Researcher: An aspartate sits in a loop at this site on bacterial ribose 5-phosphate isomerase B, and we have a 67-residue minibinder directed at the surface around it.

Target: MHKVVALGADHRGYPLKEFLKENLTKLGYRVIDVGTNKPESCDYPDFARAVARKVAGGEAEFGIVIDSAGIGSAIAANKVKGIRAGVCWDITTAEQIRLHNNANVMCLGADVIAPARALEMAKKFLSTRYEPNERYDRRLKKIEDIENLR

Starting binder: SEPEEMLEAIAKKYGFEEEEFFARVRIALGPIIYGLKVKKDKAKGDEEKVKAYSDAIKALMPIYAVT

In silico complex, binder last:
């Protein structure tokens, strides 16, 4: 298995990032860890942007960004062209953002999500394929049009 | 698991709601584990300190993982 996943977290998400990195590596994923890795650099937008750039640039197929609630990271990641980031809180949302929204970045709240659940969510997110249909494709085109208004 | 059973026993003995107790332990342990990582990085070159911080992280991560 050779899917490449970028992982990023601020200081609040650091232990969950390390937990996910270890377990996803054991499952055969290649992990690009963008940090945090320095005490003085813990602002969540830095890591959300770094993950988003790895995905948008093609170095990673998917990204996972972790902060306290996952919300700020999703806001920041979605500013990067080509990124569809969603906040997920359970297995259902982790699957649905792939099936219906073709998301390439999942955002997690380390304060909200138990590590074992986050691992199951990551596995579901990374193994679920977008299921194209007319309705989903139409809605994704509308999101793309919004992005292009910049 | 042994850490999970320990946390369950503490929650029961002291009257905490189990899910909330696990969440509070998770939230408390996160910063501690990160702080140990920072201390480990700052101790680069001092093999005894690096090992001590690494061992502490290794002891706490399994507890964190079950929360």
């Amino acid at each position: 298995m050779h899917k490449v996943v970028a992982l990023g977290a601020d200081h609040r998400g650091y232990p969950l990032k390390e937990f996910l990195k270890e377990n996803l590596t054991k499952l055969g994923y290649r992990v690009i860890d963008v940090g945090t890795n320095k005490p003085e650099s813990c602002d969540y937008p830095d890591f959300a942007r770094a993950v988003a750039r790895k995905v948008a640039g093609g170095e990673a197929e998917f990204g996972i960004v972790i902060d306290s609630a996952g919300i700020g990271s999703a806001i920041a990641a979605n500013k990067v062209k080509g990124i569809r980031a969603g906040v997920c809180w359970d297995i259902t949302t982790a699957e649905q953002i792939r099936l219906h929204n073709n998301a390439n970045v999942m955002c997690l709240g380390a304060d909200v999500i138990a590590p074992a659940r986050a691992l199951e969510m990551a596995k579901k997110f990374l193994s679920t394929r977008y299921e194209p249909n007319e309705r989903y494709d139409r809605r994704l085109k509308k999101i793309e049009d919004i992005e292009n208004l910049r | 698991s042994e850490p999970e059973e320990m946390l369950e026993a503490i929650a029961k003995k002291y009257g905490f709601e189990e899910e909330e107790f696990f969440a509070r332990v998770r939230i408390a342990l996160g910063p501690i584990i990160y702080g140990l990582k920072v201390k480990k990085d700052k101790a680069k070159g001092d093999e005894e300190k690096v090992k001590a911080y690494s061992d502490a992280i290794k002891a706490l991560m399994p507890i964190y993982a079950v929360t």

Modeller: That is the target's Asp111. The site also includes a helical stretch from His11 to Phe19 and a loop from Thr36 to Cys42, and the binder presents its second and third helices. Every structure and binding effect we discuss is computed, not measured.

Researcher: Does I27S/Y64W make the binder less effective?

Modeller: No, it is predicted to be about equally effective, so the start remains the incumbent, our best so far. In helix 3, Trp64 reaches the target's Phe19 but lacks the tyrosine's hydrogen bond to the Leu16 backbone. In helix 2, Ser27 gives up packing on Asp111, and the binder's Arg26 loses its backbone bond there. Gains and losses may cancel.

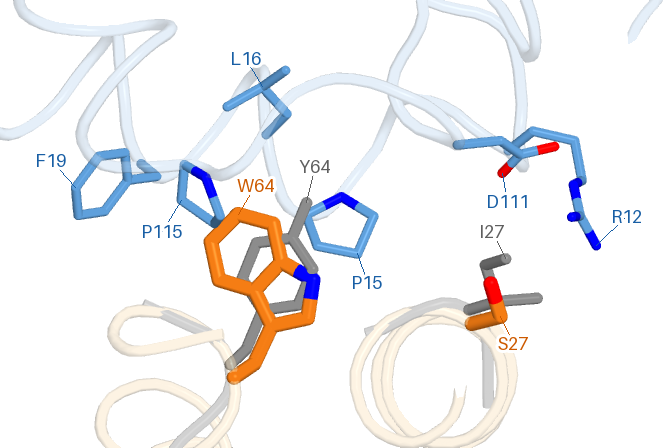
I27S/Y64W near target Pro15, Phe19 and Asp111, with old side chains gray, new ones orange and target residues blue. Each close-up shows one of several predicted models, with close polar atoms joined by dashes; some don't hold up in repeat predictions, and the text doesn't count them.

Researcher: Should I expect R26Q to boost binding?

Modeller: No, expect a decline. Arg26 hydrogen-bonds to the target's Asp111 backbone and lies against Ile113, Ala114 and Pro115. The glutamine design has no reliable placement, perhaps because the shorter, neutral side chain cannot do both jobs.

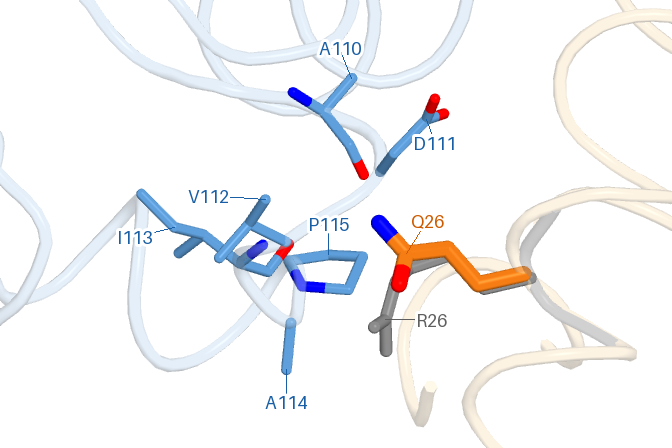
R26Q laid onto the incumbent's pose, beside target Asp111 and Ile113.

Researcher: True or false: with E20K/Y34F/A65R, the binder no longer binds as well as the incumbent.

Modeller: True, predicted binding is far weaker, with no dependable pose. Phe34 lacks the hydroxyl that probably makes Tyr34's bond to the target's Lys38 backbone, and Arg65 brings a charge to where alanine meets Phe19. Glu20 has no steady target contact. Blame cannot be assigned among them.

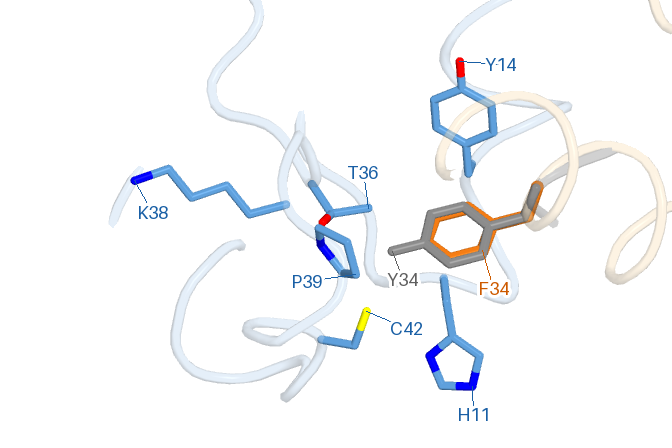
Y34F laid onto the incumbent's pose, near target Tyr14 and Lys38.

Researcher: Does R26K weaken the binder?

Modeller: Yes, it is modelled as less effective, and its position becomes uncertain. Lysine keeps the positive charge, which suggests that arginine's reach and flat, hydrogen-bonding guanidinium group matter at the target's Asp111 loop.

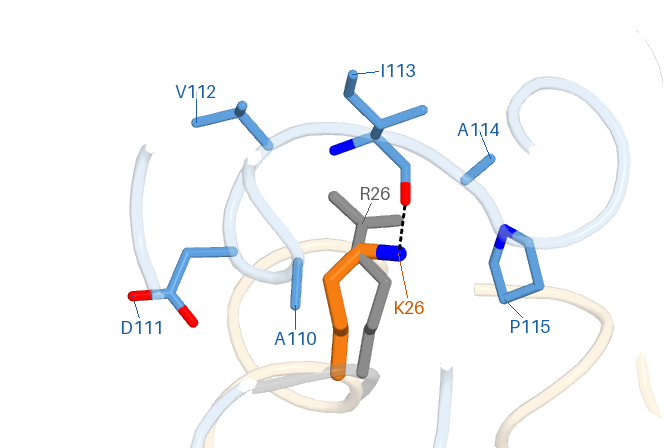
R26K beside target Asp111, Ile113 and Ala114.

Researcher: Should I expect a boost from G30Q?

Modeller: Yes, a large one is predicted, and this design becomes the incumbent. Gly30, in helix 2, only grazes the target's Pro15. Glutamine packs against Pro15 and Ala110 and hydrogen-bonds to Asp111 and the Arg12 backbone. Its amide can both donate and accept, apparently bridging two parts of the site across a gap. The binder's Arg26 also gains a bond to the Ala110 backbone, and Ile33 meets Tyr14.

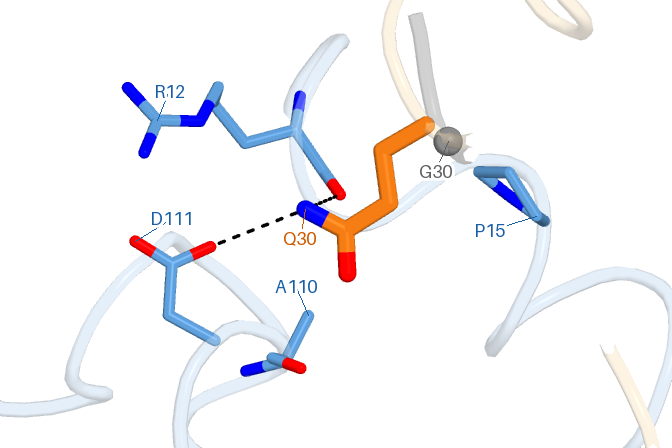
G30Q among target Arg12, Pro15, Ala110 and Asp111.

Researcher: True or false: adding A65L leaves binding weaker.

Modeller: False, computed binding is about the same, and the incumbent stays. Leucine keeps alanine's contact with the target's Phe19 and adds Pro115, while the binder's Arg26 loses its bond to Ala110. The extra bulk seems merely tolerated.

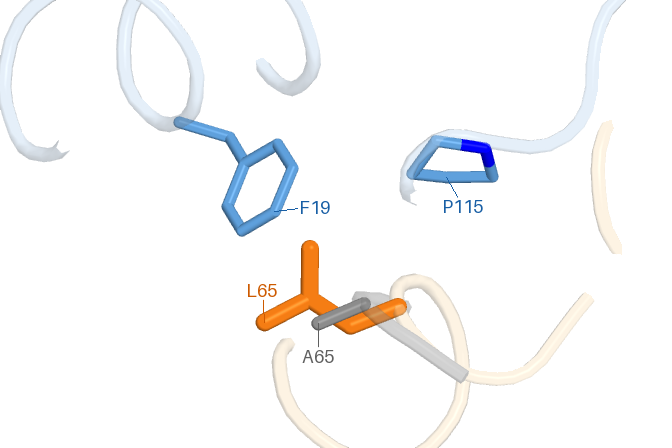
A65L beside target Phe19 and Pro115.

Researcher: Does A9S/Y34W/A65L render the binder less effective?

Modeller: No, more effective by prediction, and all three substitutions carry forward. Trp34 gives up the tyrosine's backbone hydrogen bond but keeps its packing on the target's His11, Tyr14, Thr36 and Cys42, and spreads over Asn37, Lys38 and Pro39. That broader ring is the likeliest cause, since Ser9 has no steady contact and A65L alone changes little, but it is not tested separately.

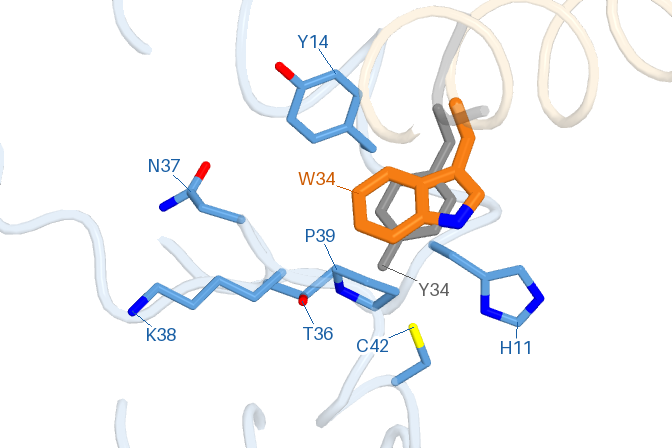
Y34W among target His11, Tyr14, Asn37 and Pro39.

Researcher: Should I expect R26N/K37D to help?

Modeller: No, expect a steep decline, with no convincing pose. Asparagine is probably too short for Arg26's contacts. The binder's Lys37, in helix 2, rests on the target's Tyr14 and Asn37 and bonds to the Asn37 backbone; aspartate shortens it and reverses its charge. Either could hurt.

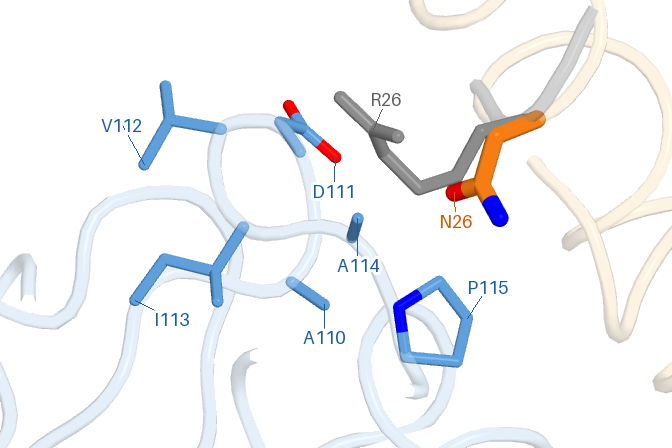
R26N laid onto the incumbent's pose, near target Asp111 and Ile113.

Researcher: True or false: with R24K, the binder falls behind the incumbent.

Modeller: False, it is predicted to bind about as well, and the incumbent is kept. Neither side chain at this helix 2 position steadily touches the target, so a conservative swap plausibly matters little, although the binder's Arg26 slips off Ala114.

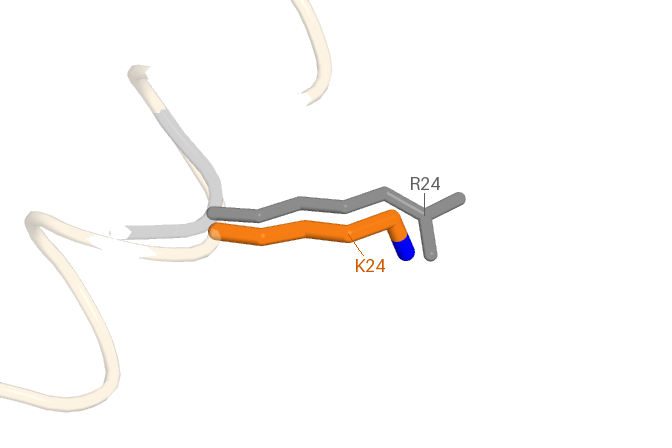
R24K, with no target residue close enough to draw.

Researcher: Does R26Q/I27N make it less effective?

Modeller: Yes, far less in the prediction, with no settled placement. The binder loses Arg26 and swaps Ile27, which packs on the target's Asp111, for a polar residue. R26Q already hurts the starting design, so Asn27's share is unclear.

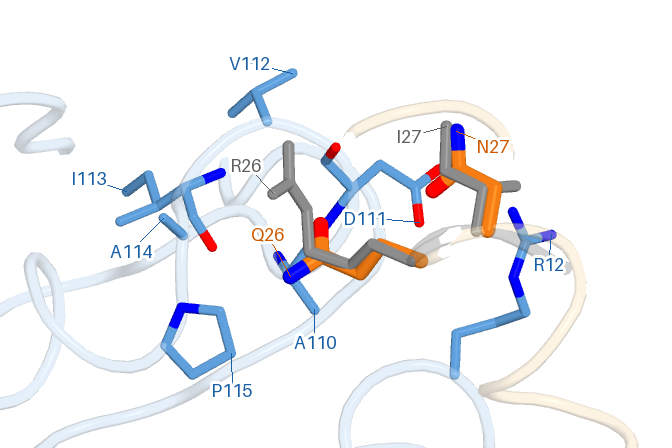
R26Q/I27N laid onto the incumbent's pose, near target Arg12 and Asp111.

Researcher: Should I expect a gain from R26T/I33M/T67S?

Modeller: No, a large drop is predicted, and the pose is unresolved. Short, branched threonine is unlikely to reach along the target's Asp111 loop as arginine does. Met33 also replaces an isoleucine packed on Pro15, while the terminal Thr67 only brushes Ala114 and Pro115. Losing Arg26 is my main suspect.

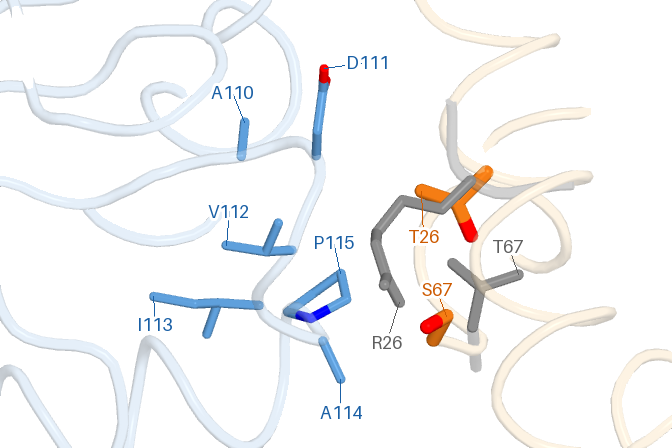
R26T and T67S laid onto the incumbent's pose, near target Asp111, Ala114 and Pro115.

Researcher: True or false: R26M/Q30T/L65E costs binding.

Modeller: True, modelled binding falls sharply, and no trustworthy pose emerges. Methionine has length but no guanidinium, threonine is probably too short to link the target's Arg12 and Asp111, and glutamate puts a charge beside Phe19. Any of these could contribute.

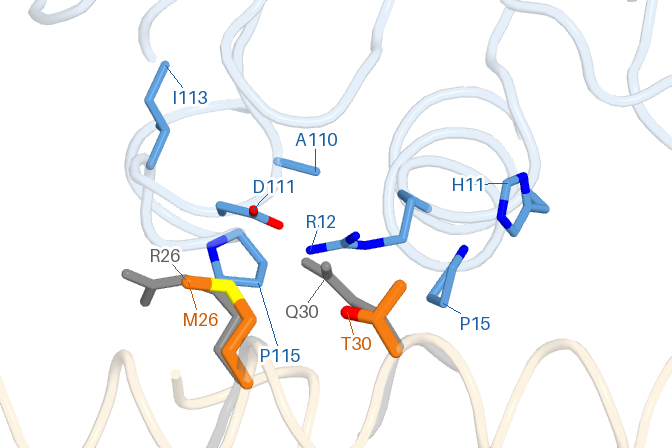
R26M/Q30T laid onto the incumbent's pose, near target Arg12, Pro15 and Asp111.

Researcher: Does W34V/D41Q/L65F leave the binder less effective?

Modeller: Yes, it is expected to be much less effective, and it cannot be placed with confidence. Valine offers little of the surface that Trp34 spreads between the target's Tyr14 and Pro39. That seems the likeliest cause, though the binder also changes Asp41, which skims Asn37, and Leu65, which touches Phe19.

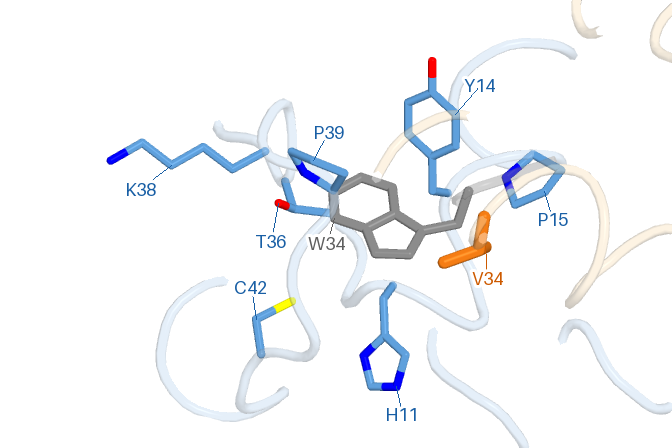
W34V near target His11, Tyr14 and Pro39.

Researcher: Should I expect F16L to improve binding?

Modeller: No, expect a large decline. Neither side chain at this binder loop position makes steady target contact, yet the binder's Tyr64 loses both its packing and its hydrogen bond with the target's Leu16. Phe16 may support the binder's fold, but the contacts do not fully explain the drop.

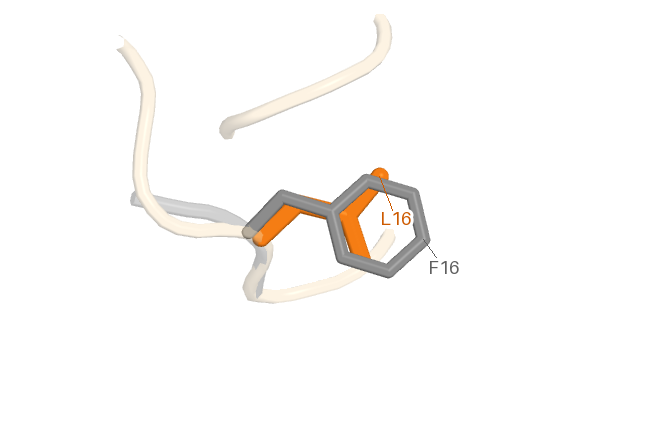
F16L, with no target residue near enough to show.

Researcher: True or false: with Q30Y/K37T/Y64M, the binder binds less well.

Modeller: True, far less well by prediction, and without a credible pose. A rigid tyrosine may not fit where Gln30 links the target's Arg12 and Asp111. Threonine lacks lysine's reach toward Asn37, and methionine removes the ring lying on Pro15, Leu16 and Pro115. Their effects cannot be separated.

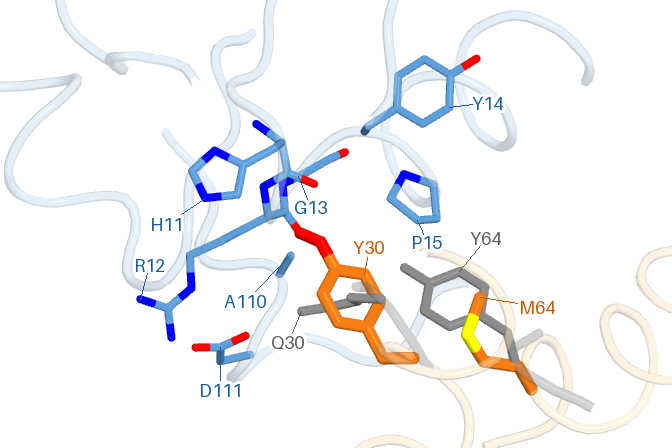
Q30Y and Y64M, with target Arg12, Pro15 and Asp111.

Researcher: Does K37D/Y64F reduce its effectiveness?

Modeller: Yes, a severe loss is predicted, and the placement is uncertain. Aspartate removes the long chain lying on the target's Tyr14 and Asn37. Phe64 keeps a ring but has no hydroxyl to offer the Leu16 backbone. Trp64 is tolerated earlier without that bond, so I lean toward K37D as the cause.

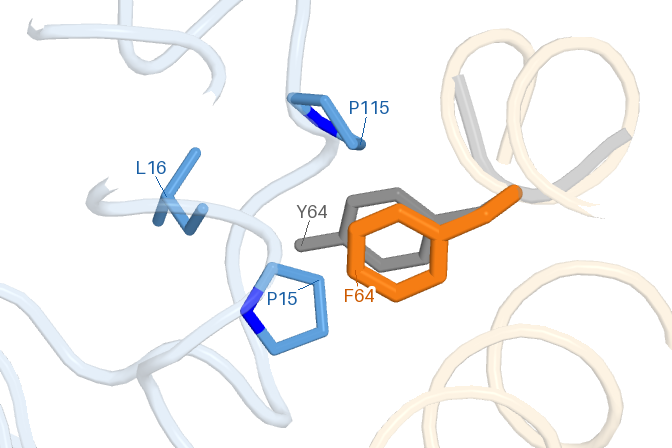
Y64F laid onto the incumbent's pose, beside target Pro15, Leu16 and Pro115.

Researcher: Should I expect K37G/L65M to boost binding?

Modeller: No, computed binding drops a long way. Gly37 hardly reaches the target's Tyr14 and loses Asn37 altogether. The binder's Trp34 also comes off Thr36 and Asn37, and Arg26 off Ile113. Met65 still meets Phe19, so I suspect the glycine, which can also loosen a helix.

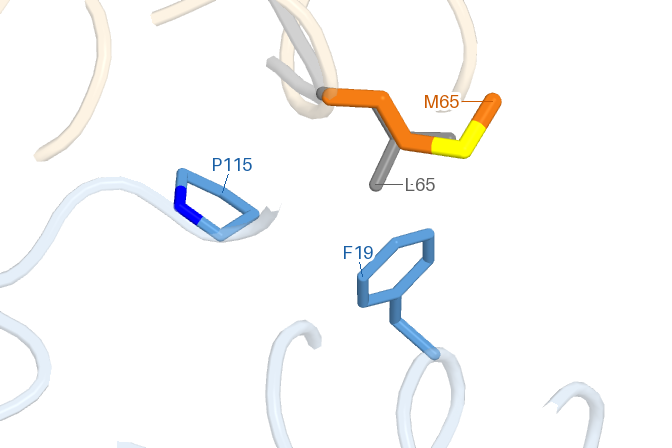
L65M beside target Phe19 and Pro115.

Researcher: True or false: E8K/P62K puts binding below the incumbent's.

Modeller: False, predicted binding improves, and this becomes the incumbent. Neither position steadily contacts the target, before or after. Elsewhere, the binder's Met61 gains packing on Pro15 and Leu65 on Pro115, while Tyr64 loses its hydrogen bond. Removing proline may let helix 3 settle better, but the charge changes could matter too.

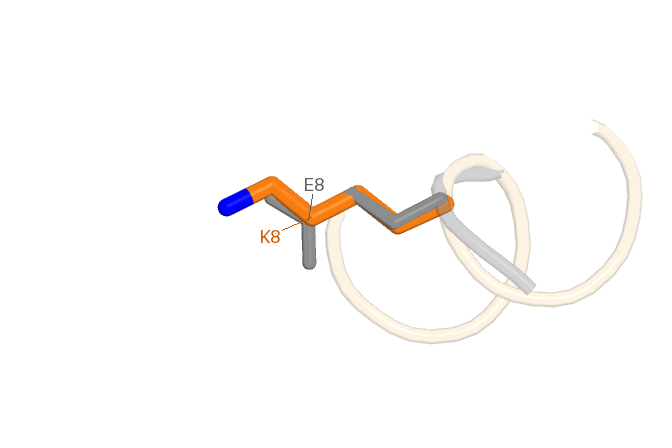
E8K, with no target residue close enough to appear.

Researcher: Does Q30K/I33F/W34F render the binder less effective?

Modeller: Yes, much less effective in the model. Lys30 forms a salt bridge with the target's Asp111 but loses glutamine's link to Arg12. Phe33 and Phe34 touch the same residues as their predecessors, while the binder's Met61 leaves Pro15 and Tyr64 leaves Leu16. The salt bridge may be a poor trade, though the ring substitutions could share the blame.

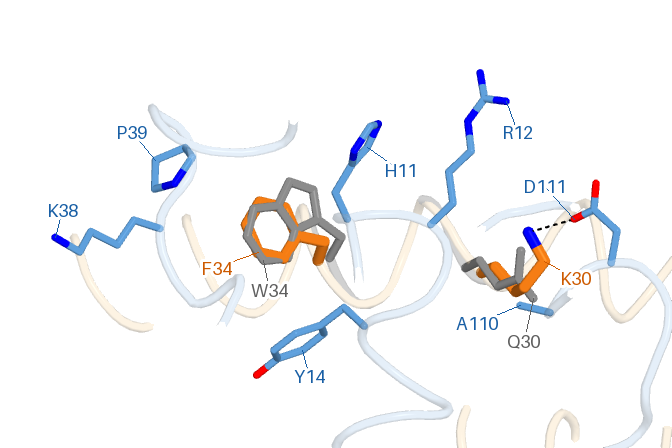
Q30K and W34F near target Arg12, Tyr14 and Asp111.

Researcher: Which design comes out best overall?

Modeller: The one carrying E8K/A9S/G30Q/Y34W/P62K/A65L. It has a confidently modelled interface and is predicted to bind far better than the start.

Final binder: SEPEEMLKSIAKKYGFEEEEFFARVRIALQPIIWGLKVKKDKAKGDEEKVKAYSDAIKALMKIYLVT

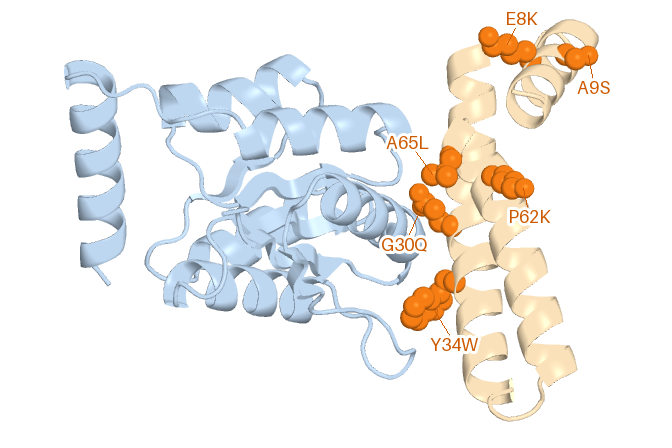
The final complex, with the target pale blue, the binder pale orange and side chains that differ from the start as orange spheres.

Researcher: What does this target want from a binder?

Modeller: The predictions favor a helix 2 with arginine at 26 against the target's Asp111 loop, glutamine at 30 bridging Arg12 and Asp111, and a broad aromatic at 34, preferably tryptophan, between Tyr14 and Pro39. Lysine at 37 supplies reach to the Asn37 backbone, and Ile27, Ile33 and Val38 add packing.

In helix 3, they favor an aromatic at 64 and nonpolar residues at 61 and 65, covering the target's Pro15, Leu16, Phe19 and Pro115. They argue against replacing Arg26, even with lysine, and against shrinking the binder's Phe16, although it lies off the interface. Short side chains at 34 or 37 and charges at 30 or 65 also look unfavorable, though that evidence comes only from combined substitutions.